# Mutating a nanobody against WalR

The target was the bacterial transcriptional regulatory protein WalR.

Target sequence: MTKKEIALLKLLIERRNEVVSREQILETVWGYDIYPSTRTVDNFILAFRKYFEVDPKIPQYFFSVRGVGYKFVCK

Starting nanobody, numbered sequentially along the chain: EVQLVESGGGTVQPGGSLRLSCEVSGTISGISQMGWDRQAPGKQRELVATIAFNGNTYYADSVKGRFAISRDKDKNTVYLEMNNLKPEDTAVYYCDVEKESDEGPSRVVSWGQGTQVTVSS

Backbone model:
């Protein structure tokens, strides 16, 4: 995993069971240089699903919240 | 193809309660979440609440603590319990189902026809 992927995964785990907005992810992982688009975040989540989910299209851990962001859910 | 039928809307006074129901039928393979959106006159449709098959929920800030989403696995039914209703909750409420997207967060793939909720002061 890249340094950015590890940083995002850490953020989601630290804030597990909470929705983190795509903007908060950008600010936390990339800092106040805000040029990367929210699509960069979406691509990282897709990669996490391919790596960790049994079925990436029906995730059990990396959930979307329409218009807001993503949530990592653990038992 | 998925069909959604909402019910339970009505008119209540401020502080009142309603329970919406959504019966989901048809082919539900690939659906990741179910939920409720609402649209007030002259406004854009907004997300109210979602529930995943594993029970994970999300609520819009405007309804947290007042609304509760749940589902009955045996009947493929999704519920929205609405308490302490306010005039600003007045809208048509739509049941929806979502799939995960390759191009961003999940997307709605089917909507119900809507049920009116009116909170009159």
């Amino acid at each position: 995993m890249t340094k950015k992927e590890i940083a995002l995964l850490k953020l989601l785990i630290e804030r597990r069971n909470e929705v983190v907005s795509r903007e908060q992810i950008l600010e936390t992982v990339w800092g106040y240089d805000i040029y990367p688009s929210t699509r960069t975040v979406d691509n990282f989540i897709l990669a996490f699903r391919k790596y960790f989910e049994v079925d990436p299209k029906i995730p059990q851990y990396f959930f979307s919240v329409r218009g807001v962001g993503y949530k990592f859910v653990c038992k | 193809e998925v069909q959604l039928v909402e019910s339970g809307g009505g008119t209540v006074q401020p502080g009142g309660s309603l329970r919406l129901s959504c019966e989901v039928s048809g082919t539900i393979s690939g659906i990741s979440q179910m939920g409720w959106d609402r649209q007030a006159p002259g406004k854009q449709r907004e997300l109210v609440a979602t529930i995943a098959f594993n029970g994970n929920t999300y609520y819009a800030d405007s309804v947290k603590g007042r609304f509760a989403i749940s589902r009955d696995k045996d009947k493929n039914t999704v519920y929205l319990e609405m308490n302490n209703l306010k005039p600003e909750d007045t809208a048509v409420y739509y049941c929806d189902v979502e799939k995960e997207s390759d191009e961003g967060p999940s997307r709605v793939v089917s909507w119900g026809q809507g049920t009116q909720v009116t909170v009159s002061s």

All structures here were computed rather than measured, as was every verdict on whether a mutation strengthened, weakened or preserved binding.

## G30Y

Gly30, in the nanobody's CDR1, only grazed WalR's Lys57 and Ile58. With tyrosine in its place, the mutant was predicted to bind about as well as the starting design. The new ring found no steady partner, and the binder's Leu47 lost contact with target Arg66. The starting design remained the current lead.

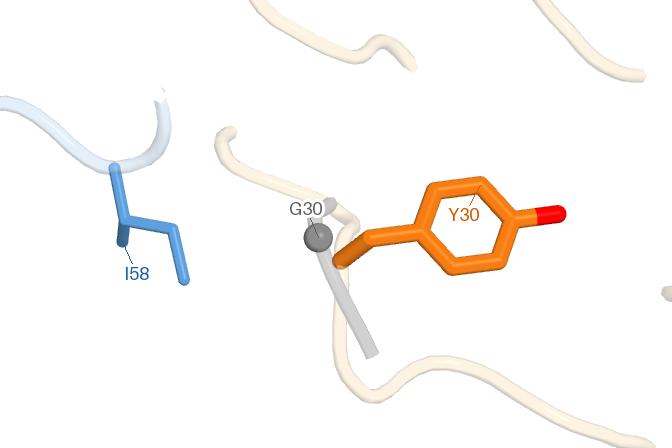
G30Y beside target Ile58, with the old side chain in gray, the new one in orange and target residues in blue. Throughout, dashed lines are the polar contacts of just the one model drawn; some don't hold up in repeat predictions, and the text doesn't count them.

## Y58R/P105S

Tyr58 in CDR2 rested against WalR's Val19 and Val65, while Pro105 in CDR3 lay against its Arg22 and Tyr70. Replacing both was computed to be unfavorable. The mutant could not be placed reliably on the target. A charged arginine may be a poor match for two valines, though the loss of the rigid proline could also have mattered.

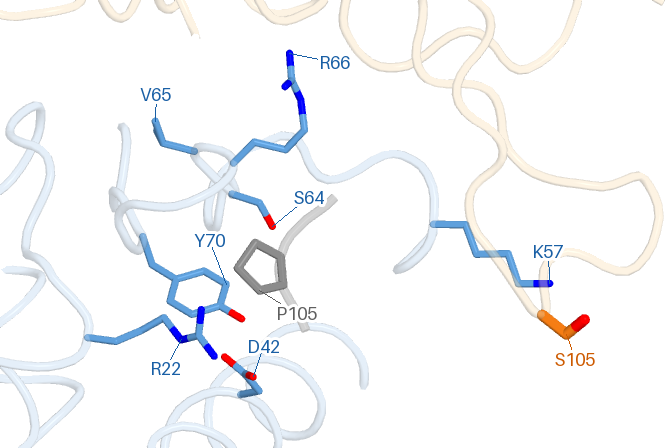
P105S, with the mutant laid onto the earlier design's pose, near target residues including Arg22, Asp42 and Tyr70.

## E98Q

Glu98 in CDR3 pressed against target Arg66 and formed a salt bridge with it. Swapping it for glutamine, similar in shape but uncharged, made the nanobody more likely to bind, by the model, and this mutant became the current lead.

Gln98 only brushed Arg66. Further along the loop, the Gly104 backbone gained hydrogen bonds to target Asp42 and Tyr70, and Pro105 reached target Gly69. The binder's Leu47 and Glu100 lost contact with target Arg66 and Lys57, respectively. Since the nanobody's Asp37 and Asp96 already paired with Arg66, a third acid may have been surplus, and removing it perhaps let CDR3 settle better.

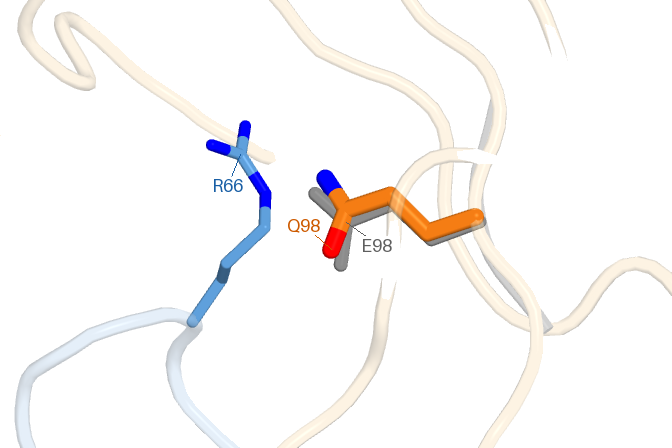
E98Q beside target Arg66.

## Q98F/E103D

Both of these CDR3 residues made only glancing contacts, Gln98 with WalR's Arg66 and Glu103 with its Arg39 and Asp42. The double mutant was predicted to bind far worse than the current lead, and no dependable pose emerged. A bulky phenylalanine in polar surroundings seems the likelier culprit, but the shortened acid was not tested alone.

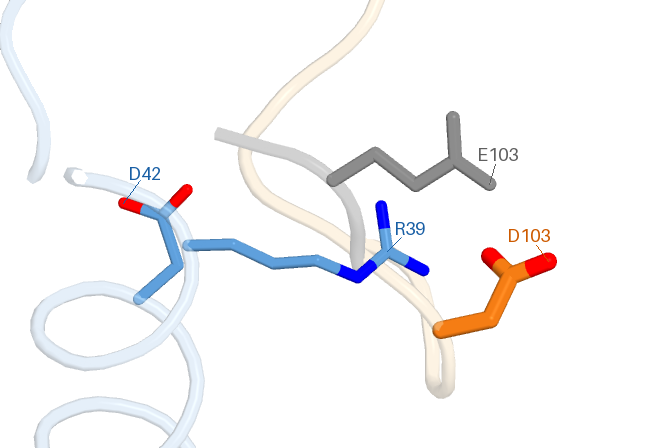
E103D near target Arg39 and Asp42, with the mutant laid onto the earlier design's pose.

## E100K

Glu100 in CDR3 formed a salt bridge with WalR's Arg49, leaned on its Pro59 and hydrogen-bonded to its Ser64. Reversing the charge was computed to be strongly unfavorable, and left the binding geometry uncertain. Lysine probably turned the attraction to Arg49 into repulsion.

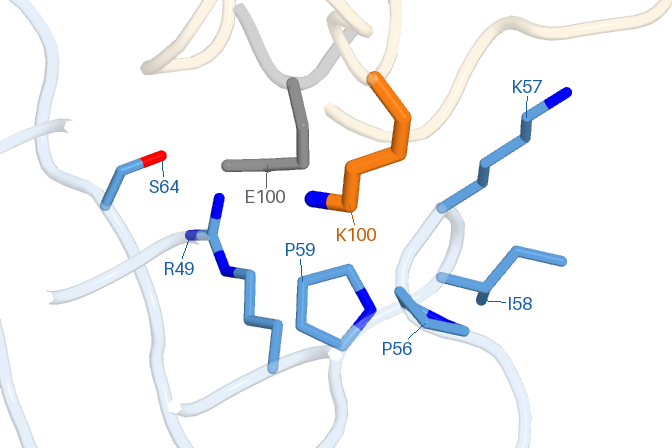
E100K among target residues including Arg49, Pro59 and Ser64.

## S32Y

Ser32 in CDR1 lay just within reach of target Lys57 and Pro59. A tyrosine there left the nanobody less likely to bind, by the model. There was no trustworthy pose to inspect, but the site may have had too little room for a ring.

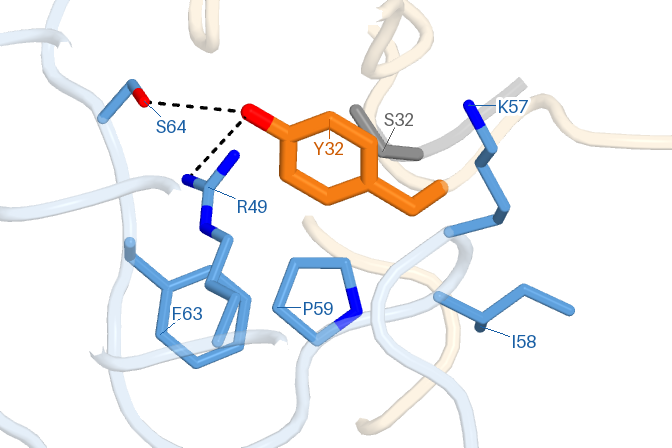
S32Y with nearby target residues, including Lys57 and Pro59.

## D102G/S106L

In CDR3, Asp102 skimmed target Leu46, and the Ser106 backbone hydrogen-bonded to target Ser64. This mutant was predicted to bind worse than the current lead.

Gly102 stayed peripheral, while Leu106 rested on Ser64 without the hydrogen bond. Some contacts appeared, including a hydrogen bond from binder Gln98 to target Arg66, but binder Gly104 lost its bonds to target Asp42 and Tyr70. The loop may have given up more in backbone anchoring than it gained elsewhere.

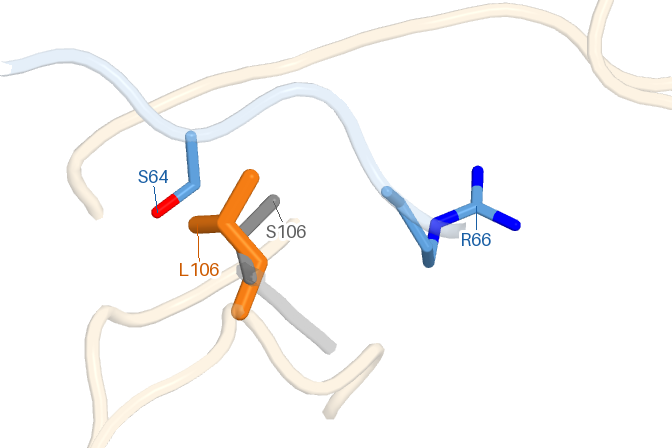
S106L beside target Ser64 and Arg66.

## G104K

The binder's Gly104 held target Asp42 and Tyr70 through its backbone. Introducing lysine was computed to be roughly neutral, so the current lead stayed.

Lys104 merely grazed target Leu46, and the backbone bonds disappeared. The binder's Pro105 shifted from target Arg22 toward Asp42 and Leu46, and its Glu100 gained contact with target Lys57 while losing some with Arg49 and Ser64. This stretch of CDR3 seemed able to exchange one set of contacts for another.

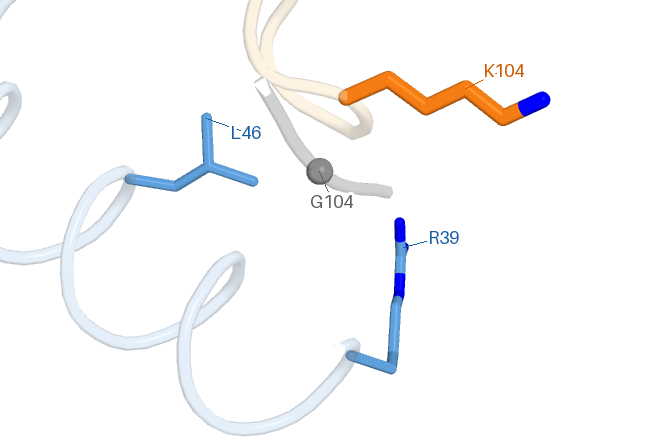
G104K near target Arg39 and Leu46, with the old binder laid onto the new pose.

## N54Y

Asn54 in CDR2 hydrogen-bonded to WalR's Gln60 and touched its Phe63. With tyrosine here, the nanobody was predicted to bind better, and N54Y joined E98Q in the current lead.

Tyr54 spread across target Ile58, Pro59 and Gln60, and its neighbor Phe53 also met Ile58. Covering this partly nonpolar loop probably outweighed the lost hydrogen bonds, both at position 54 and between binder Gly104 and target Tyr70.

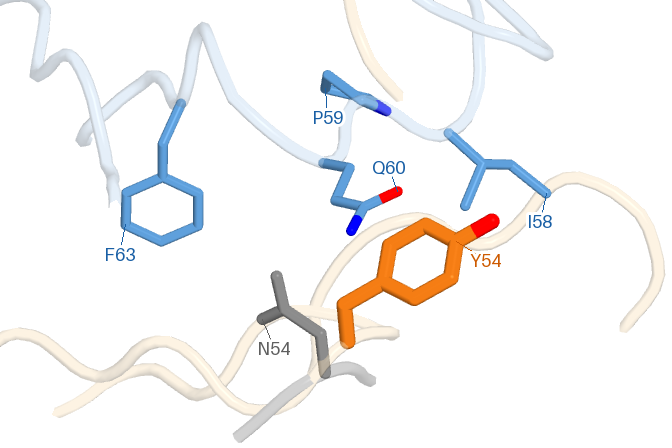
N54Y with target Ile58, Pro59, Gln60 and Phe63.

## Y54R/N56F

In CDR2, Tyr54 covered WalR's Ile58 to Gln60, while Asn56 touched its Phe63 and Val73 and hydrogen-bonded to its Lys71. By the model, the double mutant was far less likely to bind.

Arg54 kept only Gln60, and binder Phe53 came away from Ile58. Phe56 contacted target Phe63, Val65, Lys71 and Val73 but offered the lysine no hydrogen bond. Either uncovering the loop or removing that polar partner could explain the drop.

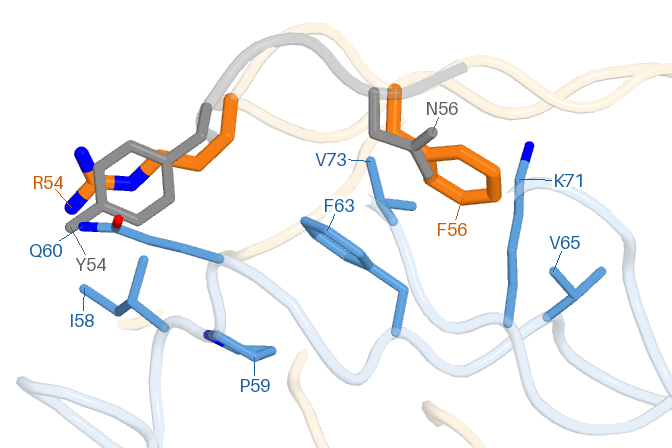
Y54R and N56F among target residues including Ile58, Gln60, Phe63 and Lys71.

## Q98W/V108R

Both CDR3 positions faced target Arg66, Gln98 loosely and Val108 more snugly. Together, these mutations were computed to be unfavorable.

Trp98 lay against Arg66, but Arg108 made no lasting contact. The binder's Asp102 gained a salt bridge to target Lys57, while its Pro105 and Ser106 lost their holds on target Arg22 and Ser64. Repulsion between the arginines, or the bulk of tryptophan, may have displaced the loop.

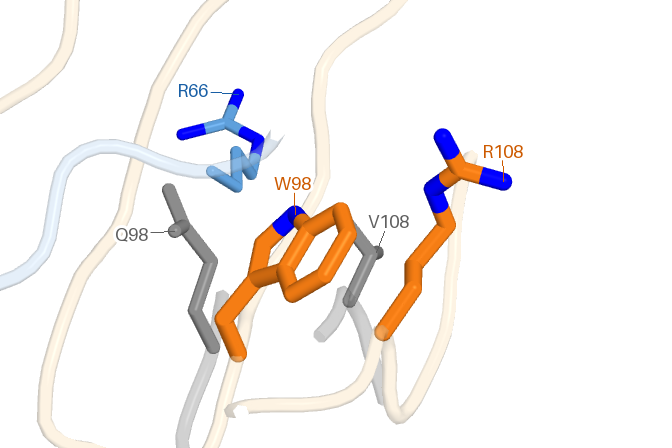
Q98W and V108R around target Arg66.

## T50Y/Y58F

In CDR2, Thr50 sat against WalR's Phe63, and Tyr58 against its Val19 and Val65. The mutant was predicted to bind worse than the current lead. Phe58 kept both valine contacts, whereas Tyr50 had no stable partner. That points toward an oversized residue at 50, although a role for the missing Tyr58 hydroxyl cannot be excluded.

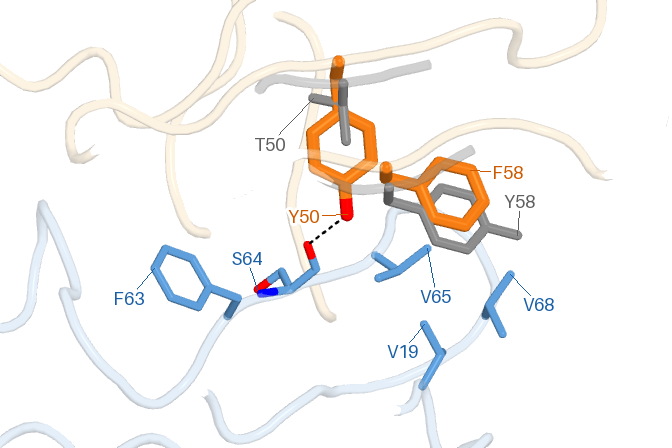
T50Y and Y58F near target residues including Val19, Phe63 and Val65.

## F53N/P105L

The binder's Phe53 touched target Ile58, and its Pro105 touched target Arg22 and Tyr70. After both were replaced, the nanobody was about as likely to bind, by the model, and neither mutation was kept.

Asn53 still reached Ile58. Leu105 retained the proline's partners, adding target Gly69 and a backbone hydrogen bond to Tyr70, while the binder's Gly104 backbone bonded to target Arg49. The contacts alone did not explain why these additions brought no benefit.

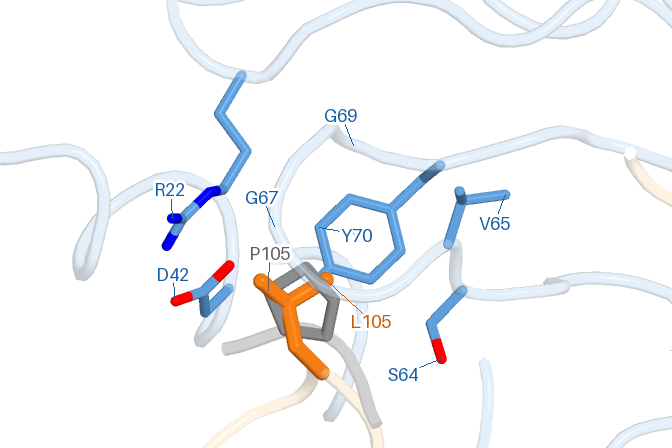
P105L among target residues including Arg22, Gly69 and Tyr70.

## Q33Y/G104E

Gln33 in CDR1 lay against WalR's Phe63 and hydrogen-bonded to its Ser64 backbone. Gly104 in CDR3 by now only brushed target Asp42 and Tyr70. The pair was computed to be favorable, and both mutations entered the current lead.

Tyr33 preserved the hydrogen bond while resting on both Phe63 and Ser64, and neighboring Ser32 gained a bond to the target's Lys57 backbone. Glu104 hardly reached target Arg39 and Leu46. A few contacts slipped, including that of binder Tyr54 with target Pro59. A ring that filled more space while keeping the polar link is a plausible explanation, but neither mutation was tested alone.

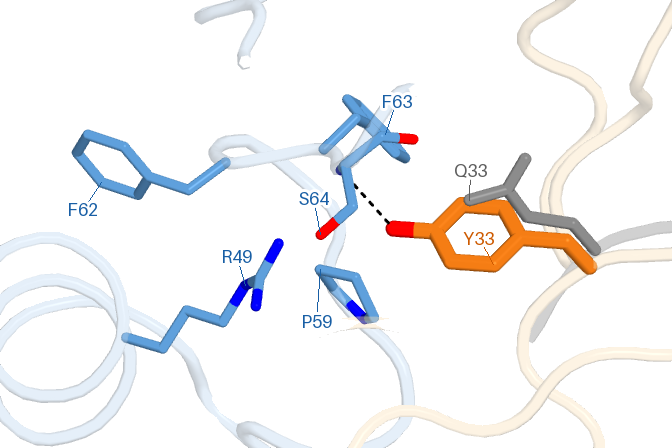
Q33Y with target residues including Phe63 and Ser64.

## Y33L/Q98D

The binder's Tyr33 engaged target Phe63 and Ser64, and its Gln98 now sat against target Arg66. This mutant was predicted to bind far worse, and its position on WalR could not be resolved with confidence. Leucine cannot make tyrosine's side-chain hydrogen bond, and aspartate restored a negative charge where removing one had helped, so both may have contributed.

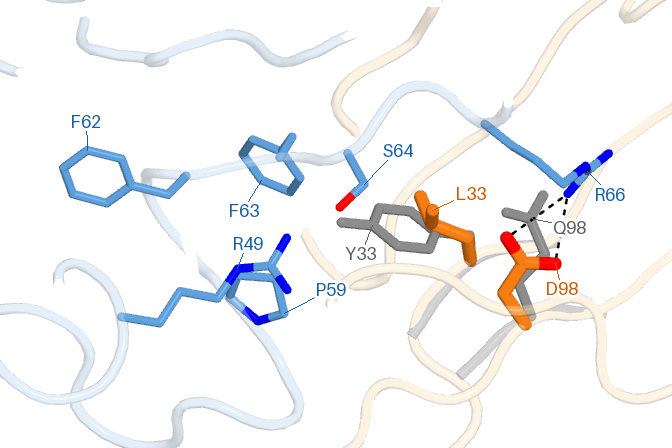
Y33L and Q98D with target residues including Phe63, Ser64 and Arg66.

## G30Y/N56E

Gly30 in CDR1 scarcely touched WalR's Ile58, while Asn56 in CDR2 met its Phe63 and hydrogen-bonded to its Lys71. By the model, this mutant was more likely to bind, and it became the current lead.

Glu56 formed a salt bridge with Lys71 and also lay against target Phe63 and Val73. Tyr30 settled onto target Lys57 and Ile58. The new charge pair is an appealing explanation, since G30Y had made little difference in the starting design. Here, however, the ring found partners, so either mutation could have helped.

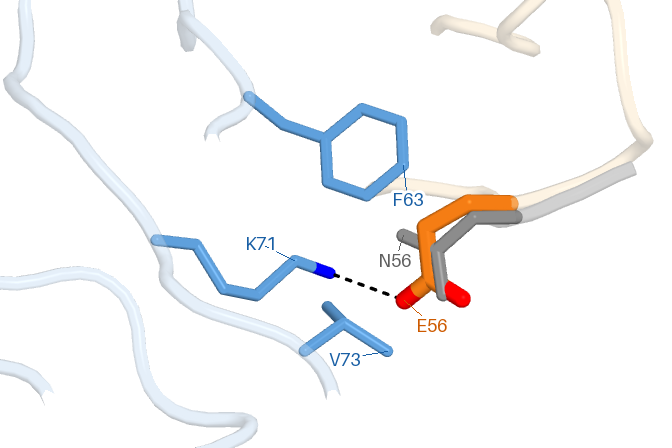
N56E beside target Phe63, Lys71 and Val73.

## G30Y/Q33Y/N54Y/N56E/E98Q/G104E together

The best design overall carried these six mutations and was predicted to bind far better than the starting nanobody, with moderate confidence in its modelled interface.

Final sequence: EVQLVESGGGTVQPGGSLRLSCEVSGTISYISYMGWDRQAPGKQRELVATIAFYGETYYADSVKGRFAISRDKDKNTVYLEMNNLKPEDTAVYYCDVQKESDEEPSRVVSWGQGTQVTVSS

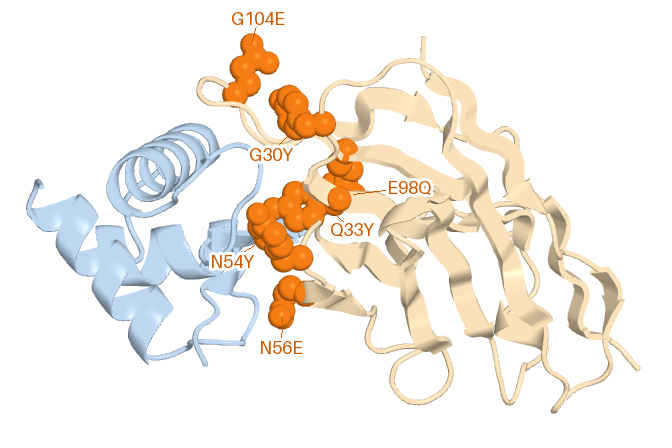
The whole final complex, with WalR in pale blue, the nanobody in pale orange and side chains that differ from the start as orange spheres.

## What WalR wants from a binder

The predictions favored aromatic cover for WalR's Lys57 to Gln60 loop, most clearly from binder Tyr54, with Tyr30 and Phe53 alongside. On the target's strands, the favored design combined packing with polar links: binder Tyr33 met Phe63 and the Ser64 backbone, and binder Glu56 paired with Lys71. Nearby, binder Tyr58 covered target Val19 and Val65.

The predictions also favored acids in particular places. Binder Glu100 paired with target Arg49, and binder Asp37 and Asp96, which were never varied, paired with target Arg66. Beside that same arginine, neutral glutamine was preferred at binder position 98, with Val108 supplying nonpolar contact. Binder positions 104 and 105 appeared more forgiving.

The clearest things to avoid, by the model, were a positive charge at binder position 100 and a large ring at 32. Paired mutations also cast suspicion on aromatics or aspartate at 98, tyrosine at 50, leucine at 33, and arginine at 54, 58 or 108, on a target face already rich in positive charge.